# Fitting a helical minibinder to the protease Prp

The starting design is a 72-residue minibinder that rests two helices and a loop against its target, the ribosomal processing cysteine protease Prp from Alicyclobacillus.

Target sequence: MIELDVLLRGEGLEGFRVRGHAGYAEAGRDIVCAAVSVLVYNFINSAERFADTPLEVRDRGDELSCRFPPALNSRAKLLFDSMLFGIEQVAEQYPDHVRIRHVRAR

Starting design: SSKEEMFEFILETFKESLESVKKFDKESLDEFLELIAKALFGEFKALTGGDASEEDYKKLKKEAKEIIKEIK

Co-folded model of the target and the binder:
Amino acid sequence: MIELDVLLRGEGLEGFRVRGHAGYAEAGRDIVCAAVSVLVYNFINSAERFADTPLEVRDRGDELSCRFPPALNSRAKLLFDSMLFGIEQVAEQYPDHVRIRHVRAR
Amino acid sequence: SSKEEMFEFILETFKESLESVKKFDKESLDEFLELIAKALFGEFKALTGGDASEEDYKKLKKEAKEIIKEIK
Repeated sequence: MIELDVLLRGEGLEGFRVRGHAGYAEAGRDIVCAAVSVLVYNFINSAERFADTPLEVRDRGDELSCRFPPALNSRAKLLFDSMLFGIEQVAEQYPDHVRIRHVRAR
Repeated sequence: SSKEEMFEFILETFKESLESVKKFDKESLDEFLELIAKALFGEFKALTGGDASEEDYKKLKKEAKEIIKEIK
């Protein structure tokens, strides 16, 4: 299962994290893992390149986490929402392998 | 941004993100195309505010297929 956590604090976005493996096929053939990876990195690269929003990204093997600045500009927010909508298409087709969760800070 | 600009943007970022699939066999790449085309169209719909047609999907999938062919 891949779990994408949208990290919330109050009414704001703090970032997101992606954990786990889809377990659809072997790593060299796991199209579900590949699709999620493409969509996540599309957002990260486009936020920096086209929305002037360089992001703090940590890749620790089975977990990738990304922390947002205190307020995303409107273009970066749209790119993030676009990423989420793309990943929702993957999760809709492979509900046992990908899910999106909203996680509040304590 | 125009609809064409968003279309090119999606394909450019997709092209840059294919390292993980370079070693996939043909069958896996065909399945990947079917999955990723739907996901990229989802992104396109979000970026265009819902101004996205079946013709846009077909064009996007065709272009994504050509990009995947180029990594081999």

Binder helix 1 runs along target V38, N42, S46, R49 and F50, while F24 in the binder's loop covers target G28 to I31. Helix 2 stretches from target I31, across A35 and L39, to L78 and S82. All structures and outcomes here are computed, and only experiments could confirm them.

Each trial alters the best binder so far, called the template.

## Along helix 2

Trial 1. Binder F32 sits against target I31, A34 and A35. How should F32H compare with the template?

Result: Binding is predicted to be greatly impaired. No reliable bound arrangement emerges, which suggests that histidine is too small or too polar for this nonpolar patch.

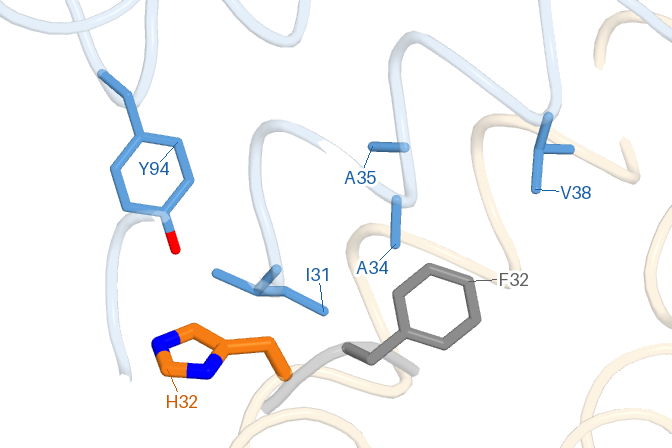
F32H beside target I31, A34 and A35, with the old side chain gray, the new one orange and target residues blue. Here and below, any dashes link polar atoms that lie close in one sampled model; a bond that most other predictions lack is treated as absent in the text.

Trial 2. Binder E43 touches target L39, and its backbone hydrogen-bonds to target S82. What does E43V mean for target engagement?

Result: Weaker engagement is expected. Valine only grazes S82, and the hydrogen bond and L39 contact disappear. A short, β-branched side chain may lack the reach needed here.

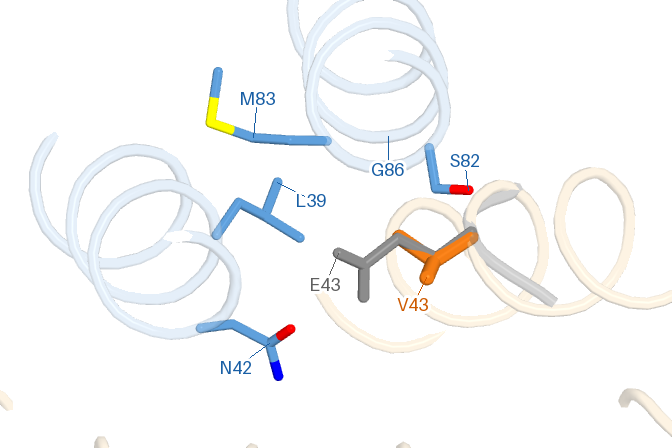
E43V with target L39, N42 and S82.

Trial 3. Binder L47 lies against target L78, L79 and S82. How would you characterise the effect of L47N?

Result: Very unfavourable, as predicted binding suffers badly. Asparagine keeps L78 and hydrogen-bonds to S82 but loses L79, while binder E43 leaves target L39. The polar bond apparently cannot repay the lost hydrophobic packing.

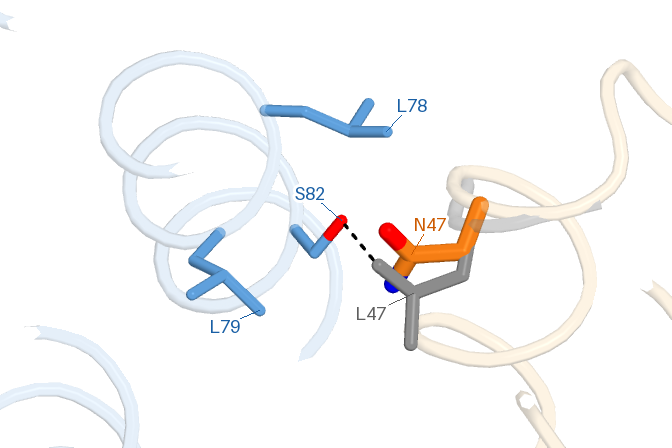
L47N with target L78, L79 and S82.

Trial 4. Binder E31 leans on target I31. Which direction does binding move with E31F?

Result: Sharply downward, in the prediction. The ring scarcely reaches I31, and binder E43 again loses target L39. Extra hydrophobic bulk seems to find no seat here, though the contacts do not fully explain so large a drop.

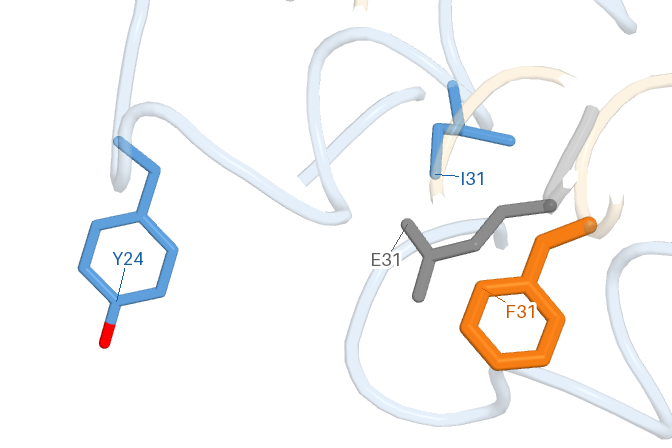
E31F with target Y24 and I31.

## Around the target helix bearing N42 and F50

Trial 5. Binder F9, in helix 1, contacts target S46 and F50. What outcome do you expect from F9Y?

Result: Computed binding is comparable to the template's, so F9 stays. Tyrosine loses S46 but keeps F50, suggesting that either ring can supply the aromatic contact.

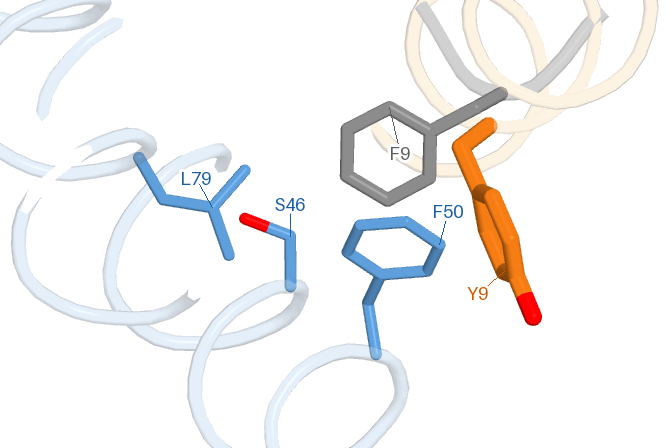
F9Y with target S46, F50 and L79.

Trial 6. Recall binder E43, with its contact to target L39 and backbone bond to target S82. What happens to engagement with E43I?

Result: The modelled engagement is weaker. Isoleucine gives up both interactions and meets target N42 instead. Like valine, it is nonpolar and β-branched, and either property could be the trouble.

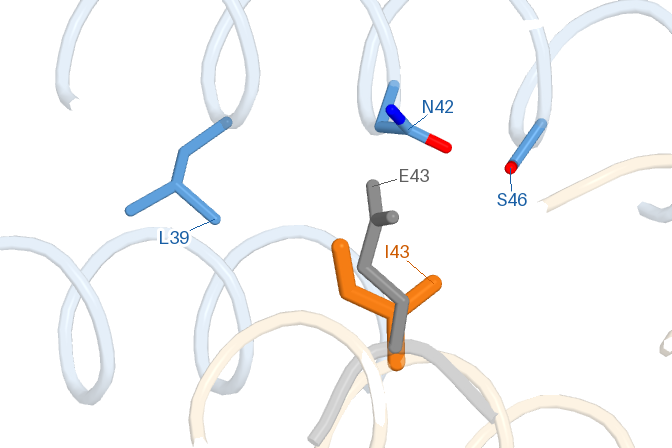
E43I near target L39, N42 and S46, with the old binder laid onto the new pose.

Trial 7. In binder helix 1, T13 touches target N42, while S17 contacts target V38 and hydrogen-bonds to N42. What is the effect of T13N+S17E?

Result: Favourable. Predicted binding improves, and both replacements enter the template. N13 contacts and hydrogen-bonds to target N45, while E17 bonds to target S37 and lies along V38 and Y41. Helix 2 adjusts too, with binder E43 trading target L39 for a hydrogen bond to target S46. Longer polar side chains may reach this partly polar surface better, but neither replacement can be credited alone.

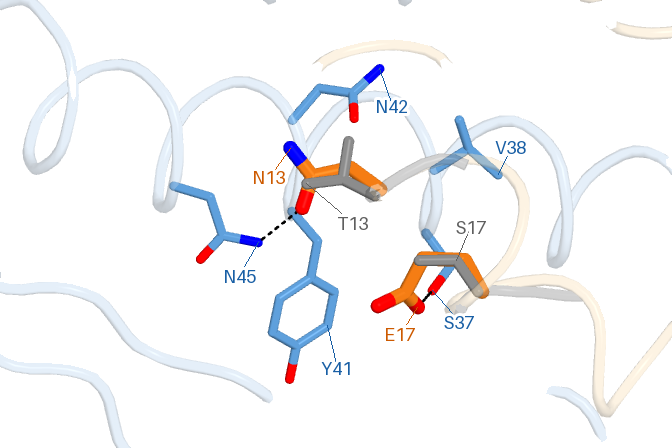
T13N+S17E near target S37, V38, Y41, N42 and N45, with the old binder laid onto the new pose.

## The patch around target I31 and V90

Trial 8. Binder L35, in helix 2, now rests on target A35, V90 and Y94. How should L35Y fare against the template?

Result: Binding is expected to be comparable, and leucine stays. Tyrosine keeps A35 and V90, exchanges Y94 for target L39 and Q89, and hydrogen-bonds to the backbone of target G86. The site seems to accept a ring that preserves nonpolar packing, without rewarding the added bond.

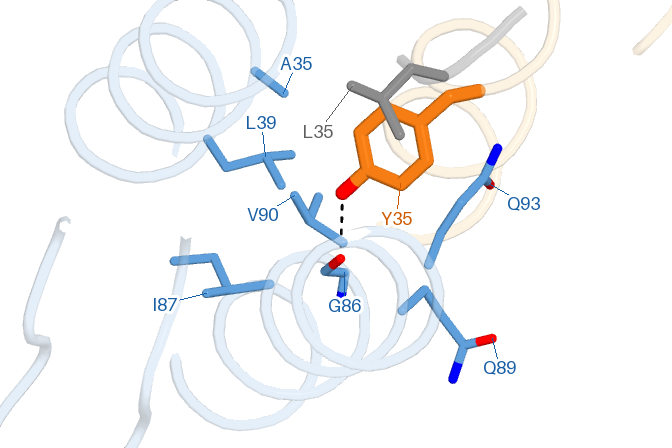
L35Y with target A35, L39, G86, Q89 and V90.

Trial 9. Binder S28, early in helix 2, only brushes target I31. What follows for engagement from S28Y?

Result: Engagement is predicted to weaken. Tyrosine settles against target R29 and I31, but farther along, binder E43 loses its bond to target S46. The local gain may come at the expense of fit elsewhere.

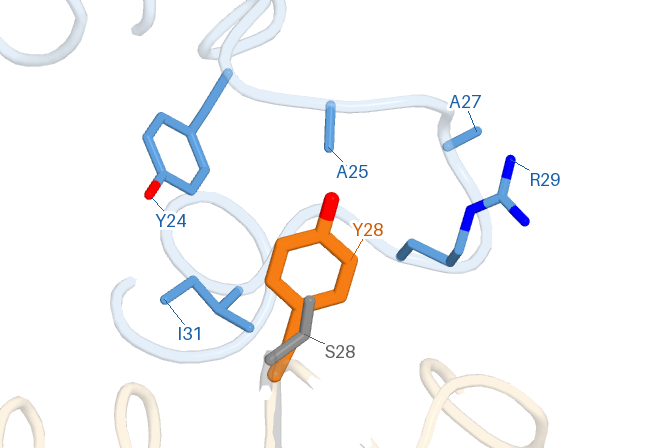
S28Y with target Y24, R29 and I31.

Trial 10. Return to binder L35, seated on target A35, V90 and Y94. How would you judge L35R?

Result: Unfavourable, with computed binding suffering. Arginine leaves all three to contact and hydrogen-bond with target Q93, and binder E31 loses its hold on target I31 and Y94. Unlike leucine or tyrosine, a charged side chain probably cannot settle into this hydrophobic site.

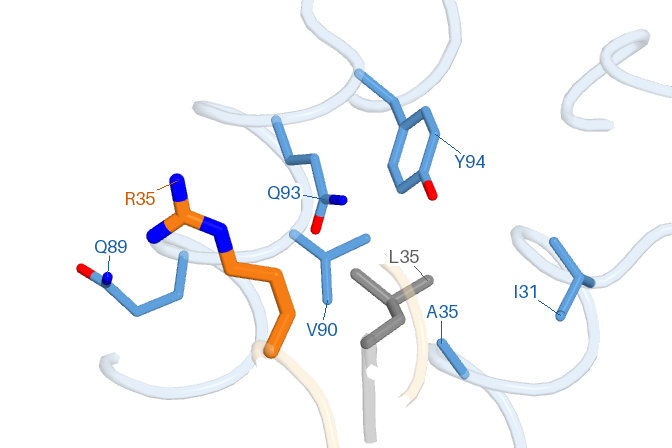
L35R with target A35, V90, Q93 and Y94.

Trial 11. Binder F32 still covers target I31, A34 and A35. Which way does binding go with F32Q?

Result: Steeply downward, as modelled. Glutamine retains only I31, and binder I36 also slips off A35. As with histidine, a smaller, more polar side chain appears unable to do the phenyl ring's job.

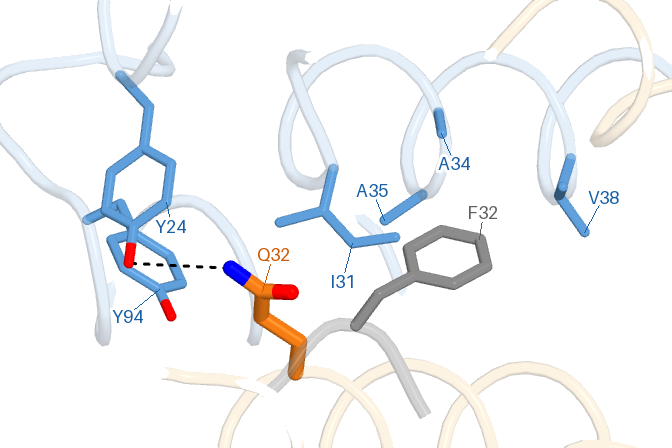
F32Q with target I31, A34 and A35.

## Beside target S82

Trial 12. Binder A46, far along helix 2, touches target L78 in the current template. What outcome would you forecast for A46V?

Result: Binding is predicted to improve, and V46 joins the template. Valine contacts target D81, S82 and F85 instead, while binder E17 gains a hydrogen bond to target N45. Its two extra methyl groups plausibly fill space that alanine leaves empty.

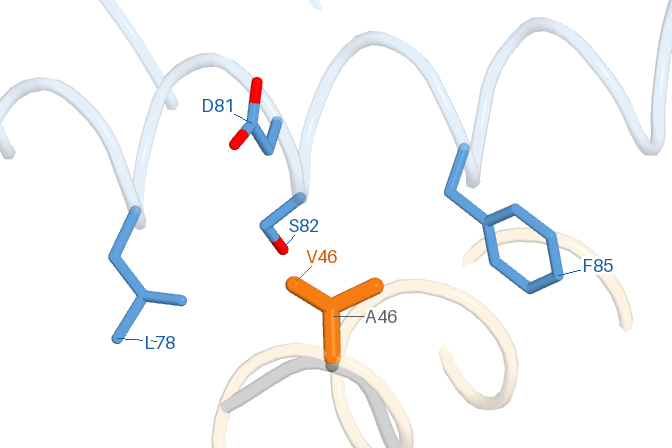
A46V near target L78, D81, S82 and F85, with the old binder laid onto the new pose.

## Across target A35 and L39

Trial 13. Consider binder F32 again, on target I31, A34 and A35. What does F32Y do to engagement?

Result: Essentially no change is expected, and F32 stays. Tyrosine holds the same three partners, although binder I36 loses target V38 and L39. Set beside histidine and glutamine, this suggests that a six-membered aromatic ring is what suits the patch.

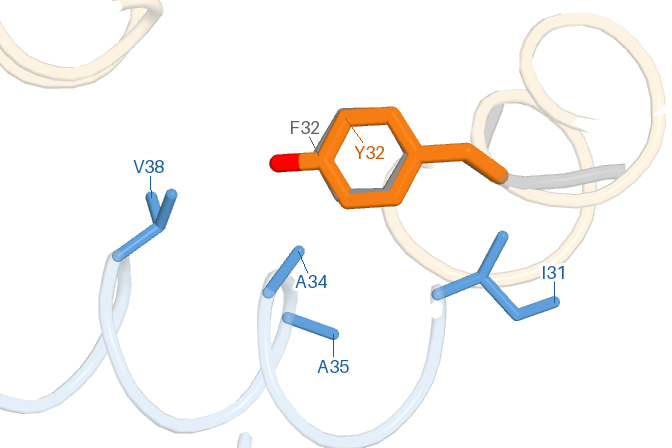
F32Y with target I31, A34, A35 and V38.

Trial 14. Midway along helix 2, binder I36 contacts target A35, V38 and L39, and binder A39 meets target L39 and G86. How would you describe the effect of I36T+A39G?

Result: Unfavourable, since predicted binding declines. Threonine keeps only V38, and glycine merely skims target L39, G86 and Q89. Thinner packing and a floppier helix are both plausible causes, and the two replacements cannot be judged separately.

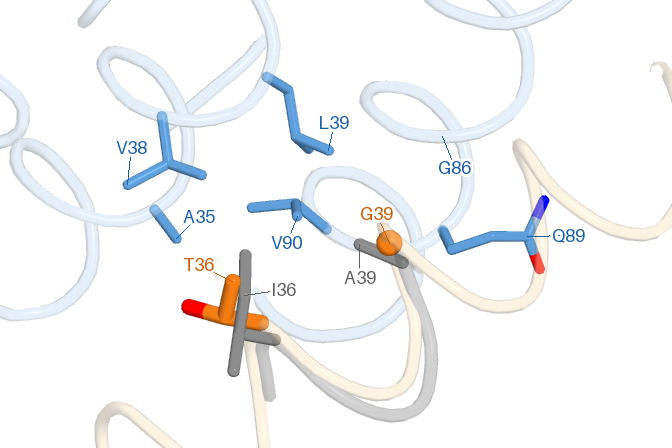
I36T+A39G with target A35, V38, L39 and G86.

## The margins of the interface

Trial 15. Binder F7, in helix 1, has no consistent contact with the target. Where does binding move with F7M?

Result: Nowhere to speak of. The prediction stays about flat, and F7 is kept. Methionine likewise finds no lasting target partner, which is probably why the exchange matters so little.

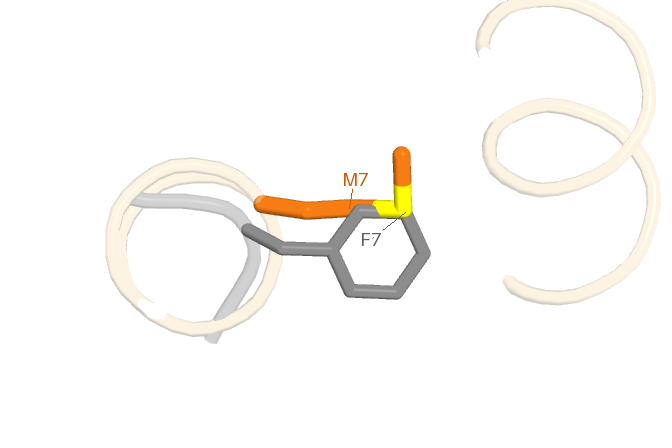
F7M, with no target residue near enough to be drawn.

Trial 16. Binder S28 now lightly touches target R29 and I31. In which direction does S28A take binding?

Result: Downward, by computation. Alanine makes the same faint contacts, and binder D25 even gains a salt bridge to target R29, so the contacts do not explain the loss. Since tyrosine also fares worse, serine's small polar side chain may help shape the start of helix 2.

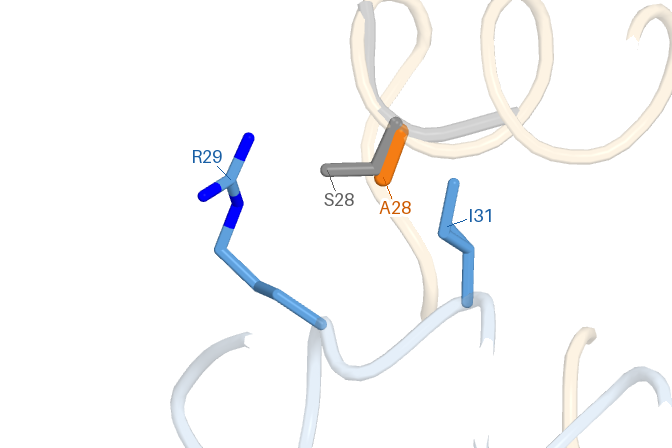
S28A with target R29 and I31.

## The whole interface

The best design carries T13N+S17E+A46V. It has a confidently modelled interface and is predicted to bind far better than the starting design.

Final design: SSKEEMFEFILENFKEELESVKKFDKESLDEFLELIAKALFGEFKVLTGGDASEEDYKKLKKEAKEIIKEIK

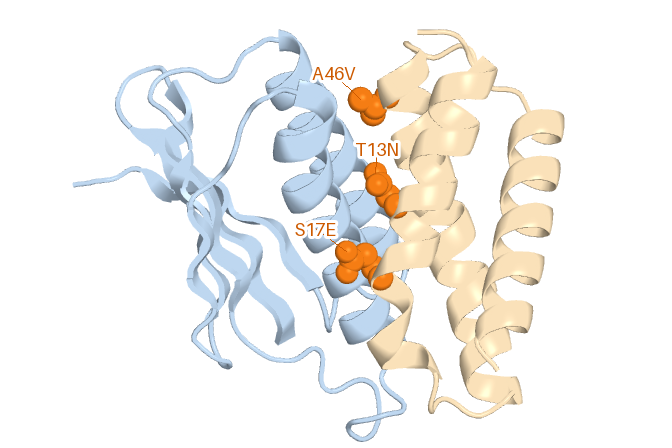
The final complex, with the target pale blue, the binder pale orange and the side chains changed by T13N+S17E+A46V as orange spheres.

So what does this target want from a binder? The predictions favour a hydrophobic stripe along binder helix 2. That means phenylalanine or tyrosine at 32 over target I31, A34 and A35, leucine or tyrosine at 35 beside target V90, and the I36 and A39 pair against target L39. The stripe continues with valine at 46 against target F85 and leucine at 47 against target L78.

On binder helix 1, they favour an aromatic ring at 9 facing target F50, along with the polar pair N13 and E17, which in the final model meets target V38, Y41, N42 and N45. Binder F24 on the target's loop and the salt bridge from binder E16 to target R49 appear in both the starting and final designs, though neither is tested.

The predictions discourage histidine or glutamine at binder position 32, arginine at 35, asparagine at 47, and trimming 36 and 39 together. They also favour keeping binder S28, E31 and E43, where every more hydrophobic replacement tried fares worse.